Client: The site on my target, a putative mutator MutT protein from Peptoniphilus, features a phenylalanine on a helix, with an isoleucine and charged residues nearby. I am starting from a 74-residue minibinder.

Target: MKNYFTLAYIRNLEDKEKFLFLLRNKKKNDINKGKYIGIGGHVEEGESPDQGIDREIFEETGLIVKNKIHCGSVFYRDISGYHETMEVYYVDDYKGVLHECDEGELHWLYPQEFMDLPHWKADEIFLDYVFQGKVFSKMSFLYDKDNLLEVVKE

Starting binder: QRSQRAANALDDEDIELLVSLVLARARRKVGSRGLSREERARAVEAEANKILRKFGYPSLMEHPRIRKVYDRLQ

Predicted starting complex, target first:
């Protein structure tokens, strides 16, 4: 599956207003470098997004997902014609102890802290649902580099 | 002791999930090219133990319930 990704926002079990974010800061040629994002990655061949997000969370954090909600699908485009689809999840139950991620630094943040840190502008829009565990069906975003040009909510 | 305490907090369903995730990752890292069935099985188990240790879980030798599920799912 080309350009098909998963993304999860994991709620802290001890402070239910905090969510887990990854500061991407360990790879030289990373489009996400310096930004805070959710936990996720590419959906593999022969794998559903549900299976893929469980695998990515385990690989990046050591956590075993026990309960999650598929919040919706996000379609990204840029002005060059690149496009990708992202399946977005809210996770509110899991087992294990958080371990360091090879791709960056893991941070438990309140939503208001995240809003003051470097992030993709489109994330503000769908996270308004995700932080509440709410379903949105589909959103589409058009970017020119870091600049969000268009938003379509369905 | 710490790894054993973390595993003791896991119920049977949690152990099934853990072993499934560990096996899938170990099999992908080892692959199958150029290995006999026995060689691959040994390499996968070694890799599984590395993954378990990385995330603070007991090794297969240290935890009979994890070992039992591993043997069933491999």
């Amino acid at each position: 599956m080309k350009n098909y990704f998963t993304l999860a926002y994991i709620r802290n079990l001890e402070d239910k207003e905090k969510f887990l974010f990854l500061l991407r800061n360990k790879k030289k040629n990373d489009i996400n470098k310096g930004k805070y994002i959710g936990i996720g990655g590419h959906v593999e061949e022969g794998e559903s997004p549900d299976q893929g997000i469980d695998r990515e969370i385990f690989e990046e954090t050591g956590l075993i997902v026990k309960n999650k909600i598929h919040c919706g699908s996000v379609f990204y485009r840029d002005i060059s014609g690149y496009h990708e689809t992202m399946e977005v999840y809210y996770v509110d139950d899991y087992k294990g102890v958080l371990h360091e991620c090879d791709e960056g630094e893991l941070h438990w943040l309140y939503p208001q802290e995240f809003m003051d840190l470097p992030h993709w502008k489109a994330d503000e829009i769908f996270l308004d649902y995700v932080f509440q565990g709410k379903v949105f069906s589909k959103m589409s975003f058009l970017y020119d580099k870091d600049n969000l040009l268009e938003v379509v909510k369905e | 002791q710490r790894s054993q305490r973390a595993a003791n907090a896991l119920d049977d369903e949690d152990i099934e999930l853990l072993v499934s995730l560990v096996l899938a990752r170990a099999r992908r890292k080892v692959g199958s090219r150029g290995l006999s069935r026995e060689e691959r099985a040994r390499a996968v188990e070694a890799e599984a133990n590395k993954i378990l240790r990385k995330f603070g879980y007991p090794s297969l030798m240290e935890h009979p319930r994890i070992r039992k599920v591993y043997d069933r799912l491999q």

Consultant: The binder's second and third helices meet around that residue, target Phe58. Every complex here is modeled, so structures and binding outcomes alike are predictions, not measurements.

Client: Binder Arg25 forms a salt bridge with target Glu59, and binder Phe55 lies against target Phe58, Glu59, Thr61, Gly62 and His99. What would you anticipate from arginine 25 to asparagine with phenylalanine 55 to isoleucine?

Consultant: A large predicted decline. Asn25 touches target Phe58 and Glu59 without the salt bridge, and Ile55 reaches only Phe58 and Gly62. Either loss could matter. The starting design remains the current lead.

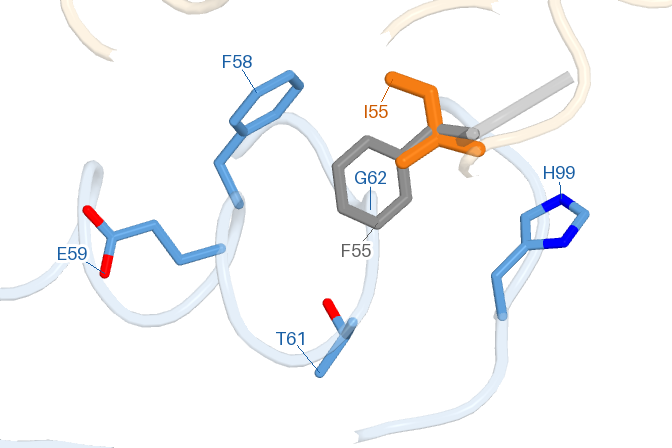
Phenylalanine 55 to isoleucine near target Phe58 and His99, with the old side chain gray, the new one orange and target residues blue. The close-ups each come from a single predicted structure, whose polar contacts are dashed; the text counts only contacts that most of the models share.

Client: Binder Leu10 rests on target Lys95, and Leu17 on target Ile64. Is binding better or worse after leucine 10 to phenylalanine and leucine 17 to tyrosine?

Consultant: Worse, as predicted. Phe10 adds target Ile64 and Tyr17 hydrogen-bonds to target Asp54, but binder Glu13 loses its salt bridge to target Lys66, and binder Tyr57 leaves Ile64. The rings may displace their neighbors.

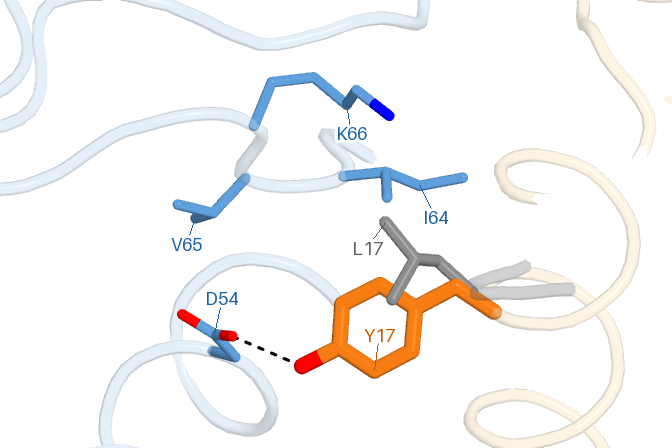
Leucine 17 to tyrosine near target Asp54 and Ile64.

Client: Binder Tyr57 hydrogen-bonds to the backbone of target Gly62 and touches Ile64 and Gly96. Does tyrosine 57 to phenylalanine, with phenylalanine 55 to leucine beside target Phe58, bind more tightly than the current lead?

Consultant: No, it is expected to bind far less tightly, and no reliable placement emerges. Removing the hydroxyl and shrinking the neighboring side chain may together loosen this edge.

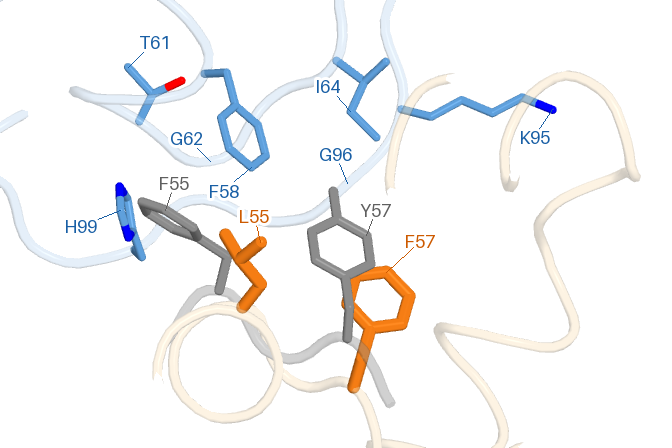
Phenylalanine 55 to leucine and tyrosine 57 to phenylalanine near target Phe58, Gly62 and Ile64.

Client: What would you expect from tyrosine 57 to phenylalanine with leucine 18 to aspartate? Binder Leu18 sits against target Phe58 and Ile64.

Consultant: A steep predicted decline, with the binder's position uncertain. Burying a carboxylate against nonpolar residues is generally costly, though the tyrosine substitution may contribute too.

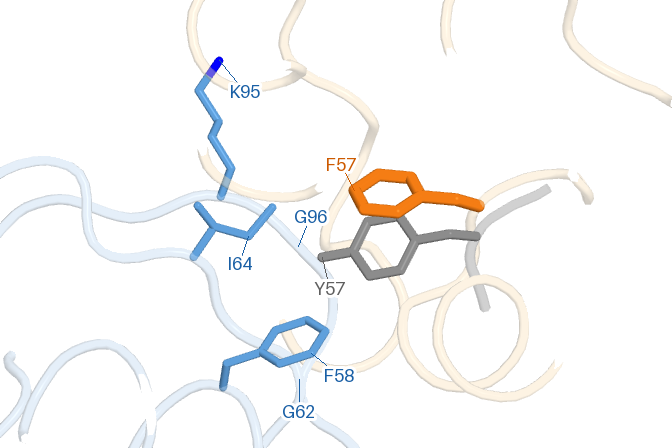
Tyrosine 57 to phenylalanine near target Gly62 and Ile64, with the variant laid onto the earlier design's pose.

Client: Both those leucines, 17 and 18, touch target Ile64. Is binding better or worse after leucine 17 to aspartate and leucine 18 to isoleucine?

Consultant: Much worse in the prediction, which offers no dependable arrangement. Aspartate brings charge to a greasy patch, and isoleucine's branch near the backbone may fit the helix poorly.

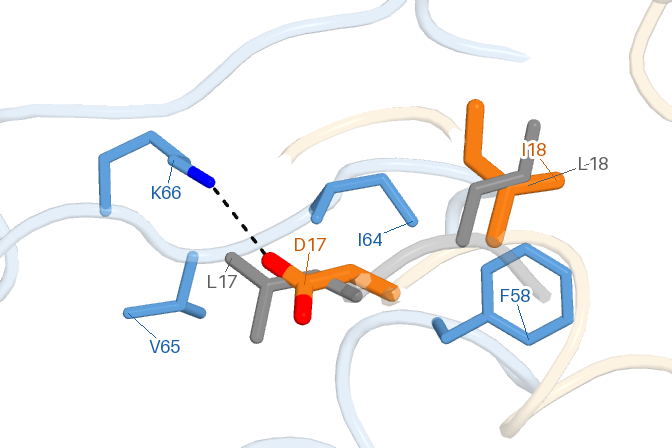
Leucine 17 to aspartate and leucine 18 to isoleucine near target Phe58 and Ile64.

Client: Binder Glu13 pairs with target Lys66, and Leu21 covers target Phe58 and Ile64. Do glutamate 13 to glutamine and leucine 21 to lysine tighten binding?

Consultant: No, computed binding is far weaker. Gln13 only grazes target Lys66, while Lys21 lies against Asp54 and Phe58, leaving Ile64. Losing both a charge pair and nonpolar cover probably hurts.

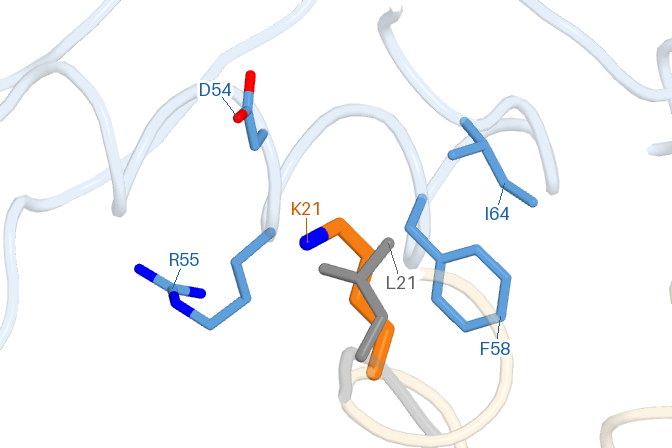
Leucine 21 to lysine near target Asp54, Phe58 and Ile64.

Client: What do you anticipate from leucine 17 to arginine, at target Ile64, with phenylalanine 55 to glutamine, between target Phe58 and His99?

Consultant: A predicted decline. Gln55 hydrogen-bonds to target His99 and the Phe58 backbone. Arg17 still touches Ile64 but brings positive charge near target Lys66, a plausible penalty, and salt bridges to Lys66 and Lys95 are lost.

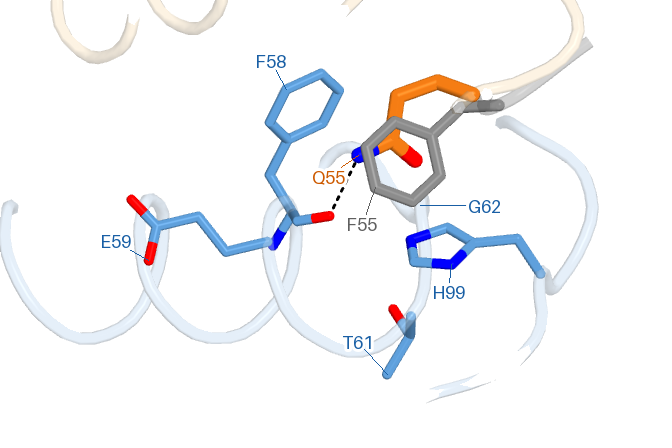
Phenylalanine 55 to glutamine near target Phe58 and His99.

Client: Binder Val22 touches target Phe58. Is binding better or worse after valine 22 to tyrosine plus leucine 17 to tyrosine, at target Ile64?

Consultant: Far worse, by prediction. Tyr17 and Tyr22 hydrogen-bond to target Asp54 and Glu59 respectively, but the binder shifts, and its residues 21 and 22 leave Phe58. The rings seem too bulky for the original fit.

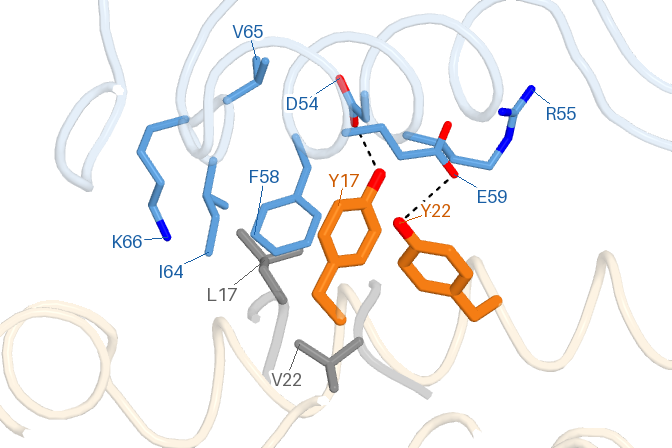
Leucine 17 to tyrosine and valine 22 to tyrosine near target Asp54, Phe58, Glu59 and Ile64.

Client: Take the binder residues that both meet target Glu59. Do arginine 25 to tyrosine and phenylalanine 55 to asparagine give tighter binding?

Consultant: No, predicted binding is looser. Tyr25 hydrogen-bonds to target Glu59, and Asn55 to His99. These bonds apparently cannot repay the narrower coverage and the salt bridges lost at target Glu59, Lys66 and Lys95.

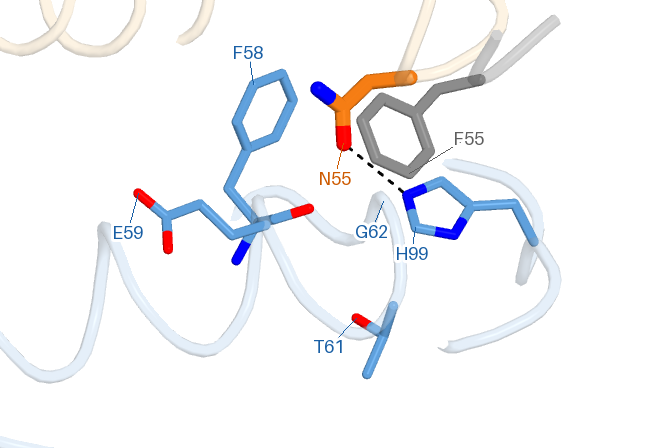
Phenylalanine 55 to asparagine near target Phe58 and His99.

Client: The binder's Phe55 and Tyr57 both touch target Gly62. What would you expect from phenylalanine 55 to alanine and tyrosine 57 to leucine?

Consultant: A large drop in predicted binding. Ala55 reaches only target Phe58, and Leu57 makes no lasting contact. The smaller side chains probably leave this edge unfilled.

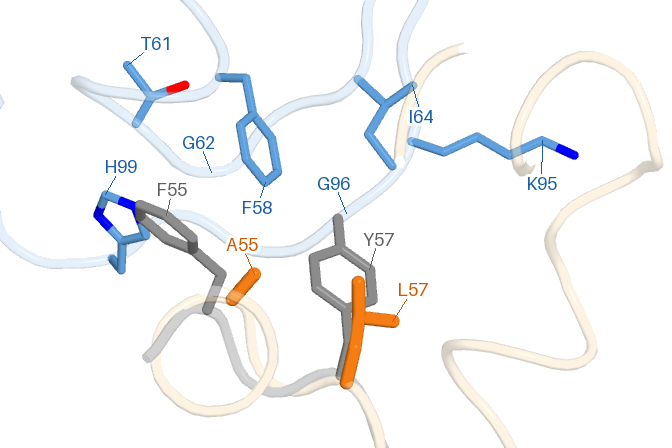
Phenylalanine 55 to alanine and tyrosine 57 to leucine near target Phe58, Gly62 and Ile64.

Client: Binder Asp14 forms salt bridges with target Lys66 and Lys95, while Ser20 has no steady contact. Better or worse after aspartate 14 to glutamate and serine 20 to glycine?

Consultant: Better, in the prediction, and this variant becomes the current lead. Glu14 touches both lysines but bridges only to Lys66, and Gly20 makes no steady contact. Binder Phe55 gains a backbone hydrogen bond to target His99, while binder Glu13 loses its bridge. The longer acid may ease the fit, but the contacts don't clearly explain the gain or say which substitution supplies it.

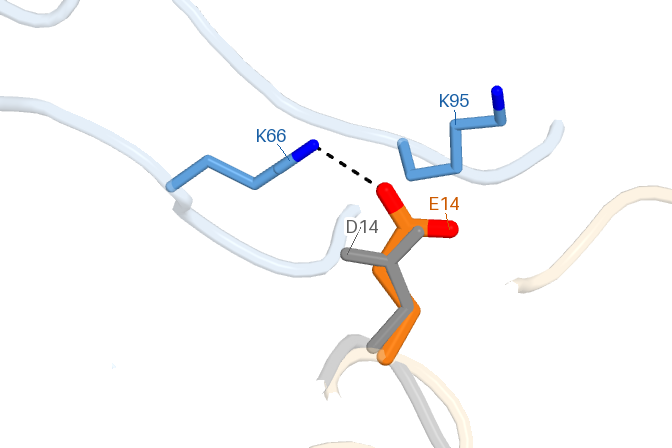
Aspartate 14 to glutamate near target Lys66 and Lys95.

Client: Do glutamate 14 to glutamine, at those lysines, and valine 22 to alanine, at target Phe58, bind more tightly than the current lead?

Consultant: No, far less tightly, as modeled, and the placement is unreliable. One removes a charge and the other trims nonpolar surface, so either could be responsible.

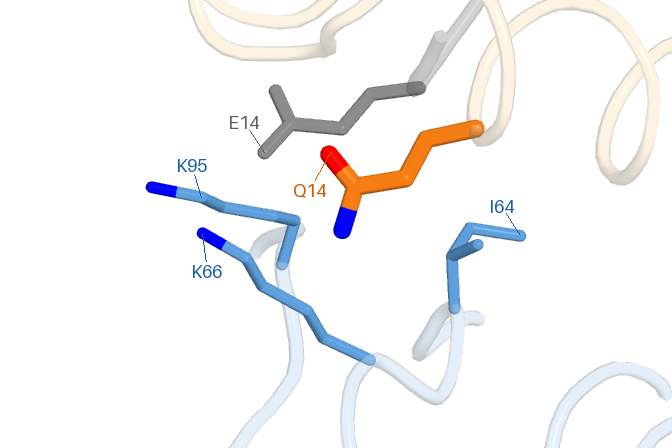
Glutamate 14 to glutamine near target Lys66 and Lys95.

Client: Binder Arg28 pairs with target Glu44 but lies near the like-charged target Arg55. What do you anticipate from arginine 28 to tyrosine with phenylalanine 55 to histidine, beside target His99?

Consultant: Essentially no predicted change, so the current lead stays. His55 touches and hydrogen-bonds to target His99 and Phe58, the latter through its backbone, perhaps standing in for the old ring. Tyr28 rests on target Glu44, and binder Arg25 takes over that salt bridge.

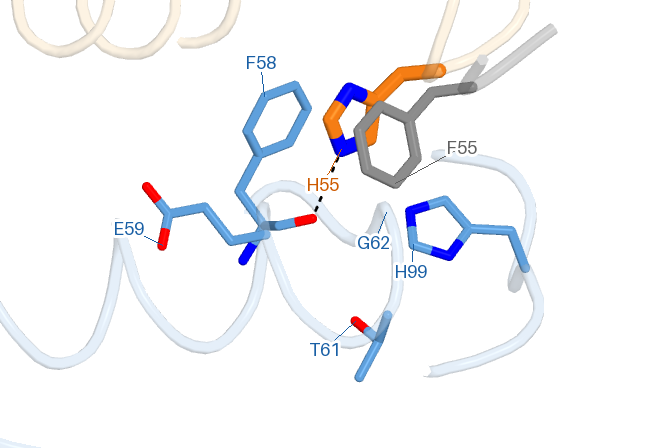
Phenylalanine 55 to histidine near target Phe58 and His99.

Client: In the current lead, binder Leu21 contacts target Phe58 and Ile64, while Tyr57 only brushes Ile64 and Gly96. Better or worse after leucine 21 to glutamine and tyrosine 57 to alanine?

Consultant: Much worse, the prediction says, with no trustworthy binding position. A polar residue probably suits that nonpolar patch badly, and the tyrosine might also support the binder's own fold.

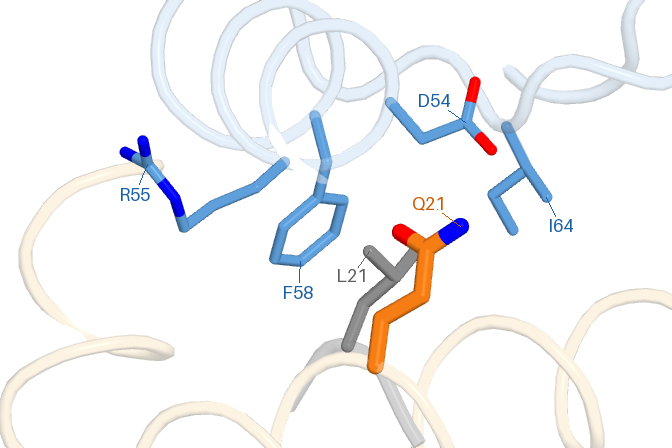
Leucine 21 to glutamine near target Phe58 and Ile64.

Client: Do leucine 10 to valine, at target Lys95, and leucine 17 to methionine, at target Ile64, tighten binding?

Consultant: No, predicted binding is much weaker. Met17 keeps target Ile64, but Val10 loses steady contact and binder Glu14 parts from target Lys66. Even conservative substitutions seem able to unsettle this region.

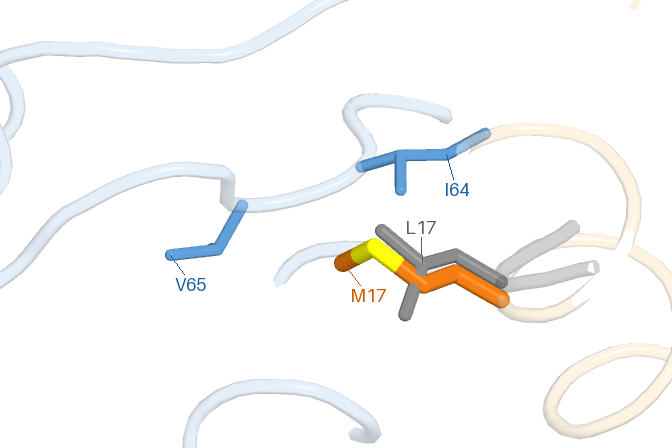
Leucine 17 to methionine near target Ile64 and Val65.

Client: What would you expect from arginine 25 to phenylalanine, at target Glu59, with phenylalanine 55 to leucine, at target Phe58 and His99?

Consultant: A predicted decline. Phe25 touches target Phe58 and Glu59 but cannot form a salt bridge. Leu55 keeps Phe58, Gly62 and His99 but loses the backbone hydrogen bond. Added nonpolar contact apparently does not replace those polar links.

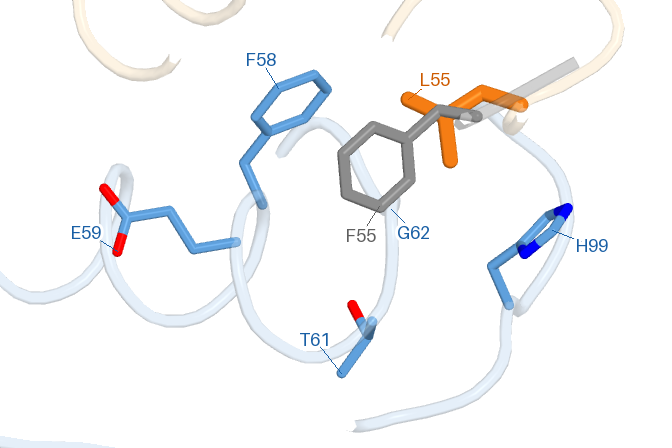
Phenylalanine 55 to leucine near target Phe58, Gly62 and His99.

Client: Neither binder Ala6 nor Ala24 steadily touches the target. Better or worse after alanine 6 to glutamine and alanine 24 to glycine?

Consultant: Better, as computed, making this the current lead. Gln6 reaches target Val97, and binder Ala9 regains a backbone hydrogen bond to target Lys95. Gly24 stays out of contact. The longer side chain may secure the first helix, though the glycine could contribute indirectly.

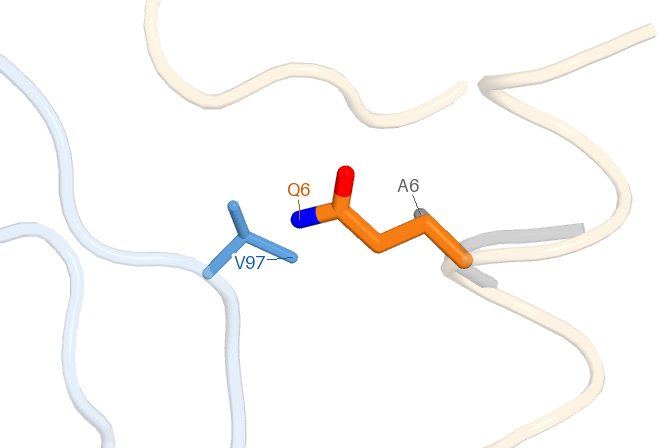
Alanine 6 to glutamine near target Val97.

Client: Binder Glu14 and Arg25 pair with target Lys66 and Glu59. Do glutamate 14 to glutamine and arginine 25 to leucine bind more tightly?

Consultant: No, far less tightly, by prediction. Gln14 lies against target Ile64 and Lys95, and Leu25 against Phe58 and Glu59. Both salt bridges disappear, as do the first helix's links to target Val97 and Lys95. The charges probably help align the binder.

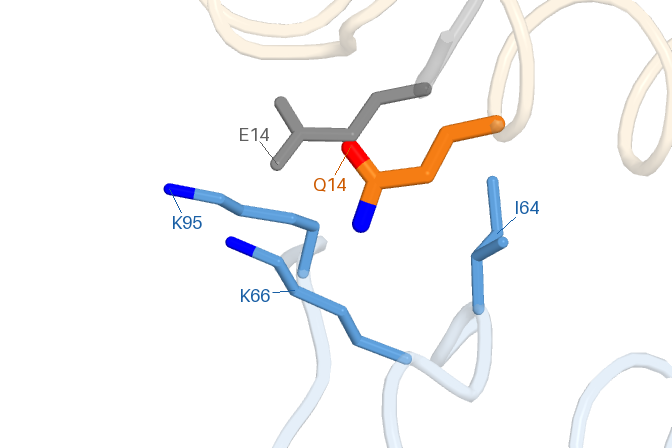
Glutamate 14 to glutamine near target Ile64, Lys66 and Lys95.

Client: Binder Leu10 leans on target Lys95, and Ile51 on target Phe58. What do you anticipate from leucine 10 to glutamine and isoleucine 51 to valine?

Consultant: A large predicted decline. Neither new residue holds a contact, and the binder shifts. New salt bridges form with target Lys66 and Lys95, but apparently cannot replace the nonpolar packing.

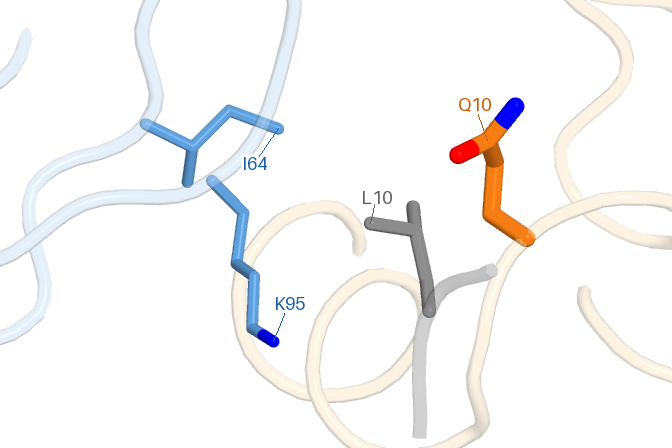
Leucine 10 to glutamine near target Ile64 and Lys95.

Client: Which design comes out best overall?

Consultant: The one carrying alanine 6 to glutamine, aspartate 14 to glutamate, serine 20 to glycine and alanine 24 to glycine. It is predicted to bind better than the start, with a confidently modeled interface.

Final binder: QRSQRQANALDDEEIELLVGLVLGRARRKVGSRGLSREERARAVEAEANKILRKFGYPSLMEHPRIRKVYDRLQ

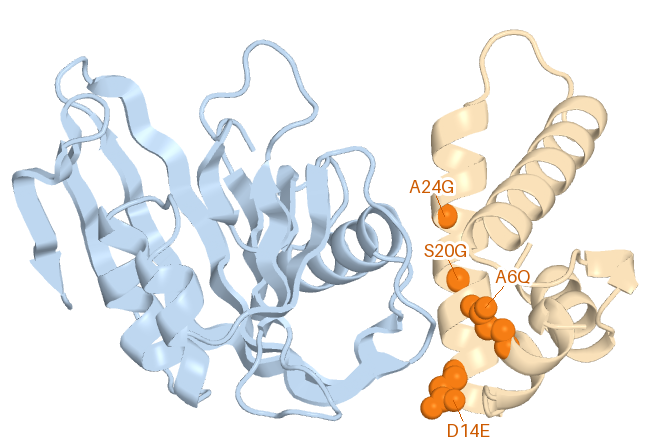
The whole final complex, with the target pale blue, the binder pale orange and side chains that differ from the start as orange spheres.

Client: What does this target want from a binder?

Consultant: The predictions favor nonpolar cover over target Phe58 and Ile64, supplied by binder Leu17, Leu18, Leu21, Val22 and Ile51. At binder position 55 they favor a ring spanning target Phe58 and His99: phenylalanine, or possibly histidine. Around that center they favor Glu14 facing target Lys66, Arg25 facing Glu59, Leu10 against Lys95 and Gln6 reaching Val97. Binder Tyr57 seems worth keeping despite its fading contacts, while Arg28 looks replaceable.

Since substitutions come in pairs, each position's role is an inference. Still, the predictions disfavor charged or polar residues over the nonpolar patch, bulky rings at binder positions 17 and 22, neutralizing positions 14 and 25, and trading close packing for extra hydrogen bonds.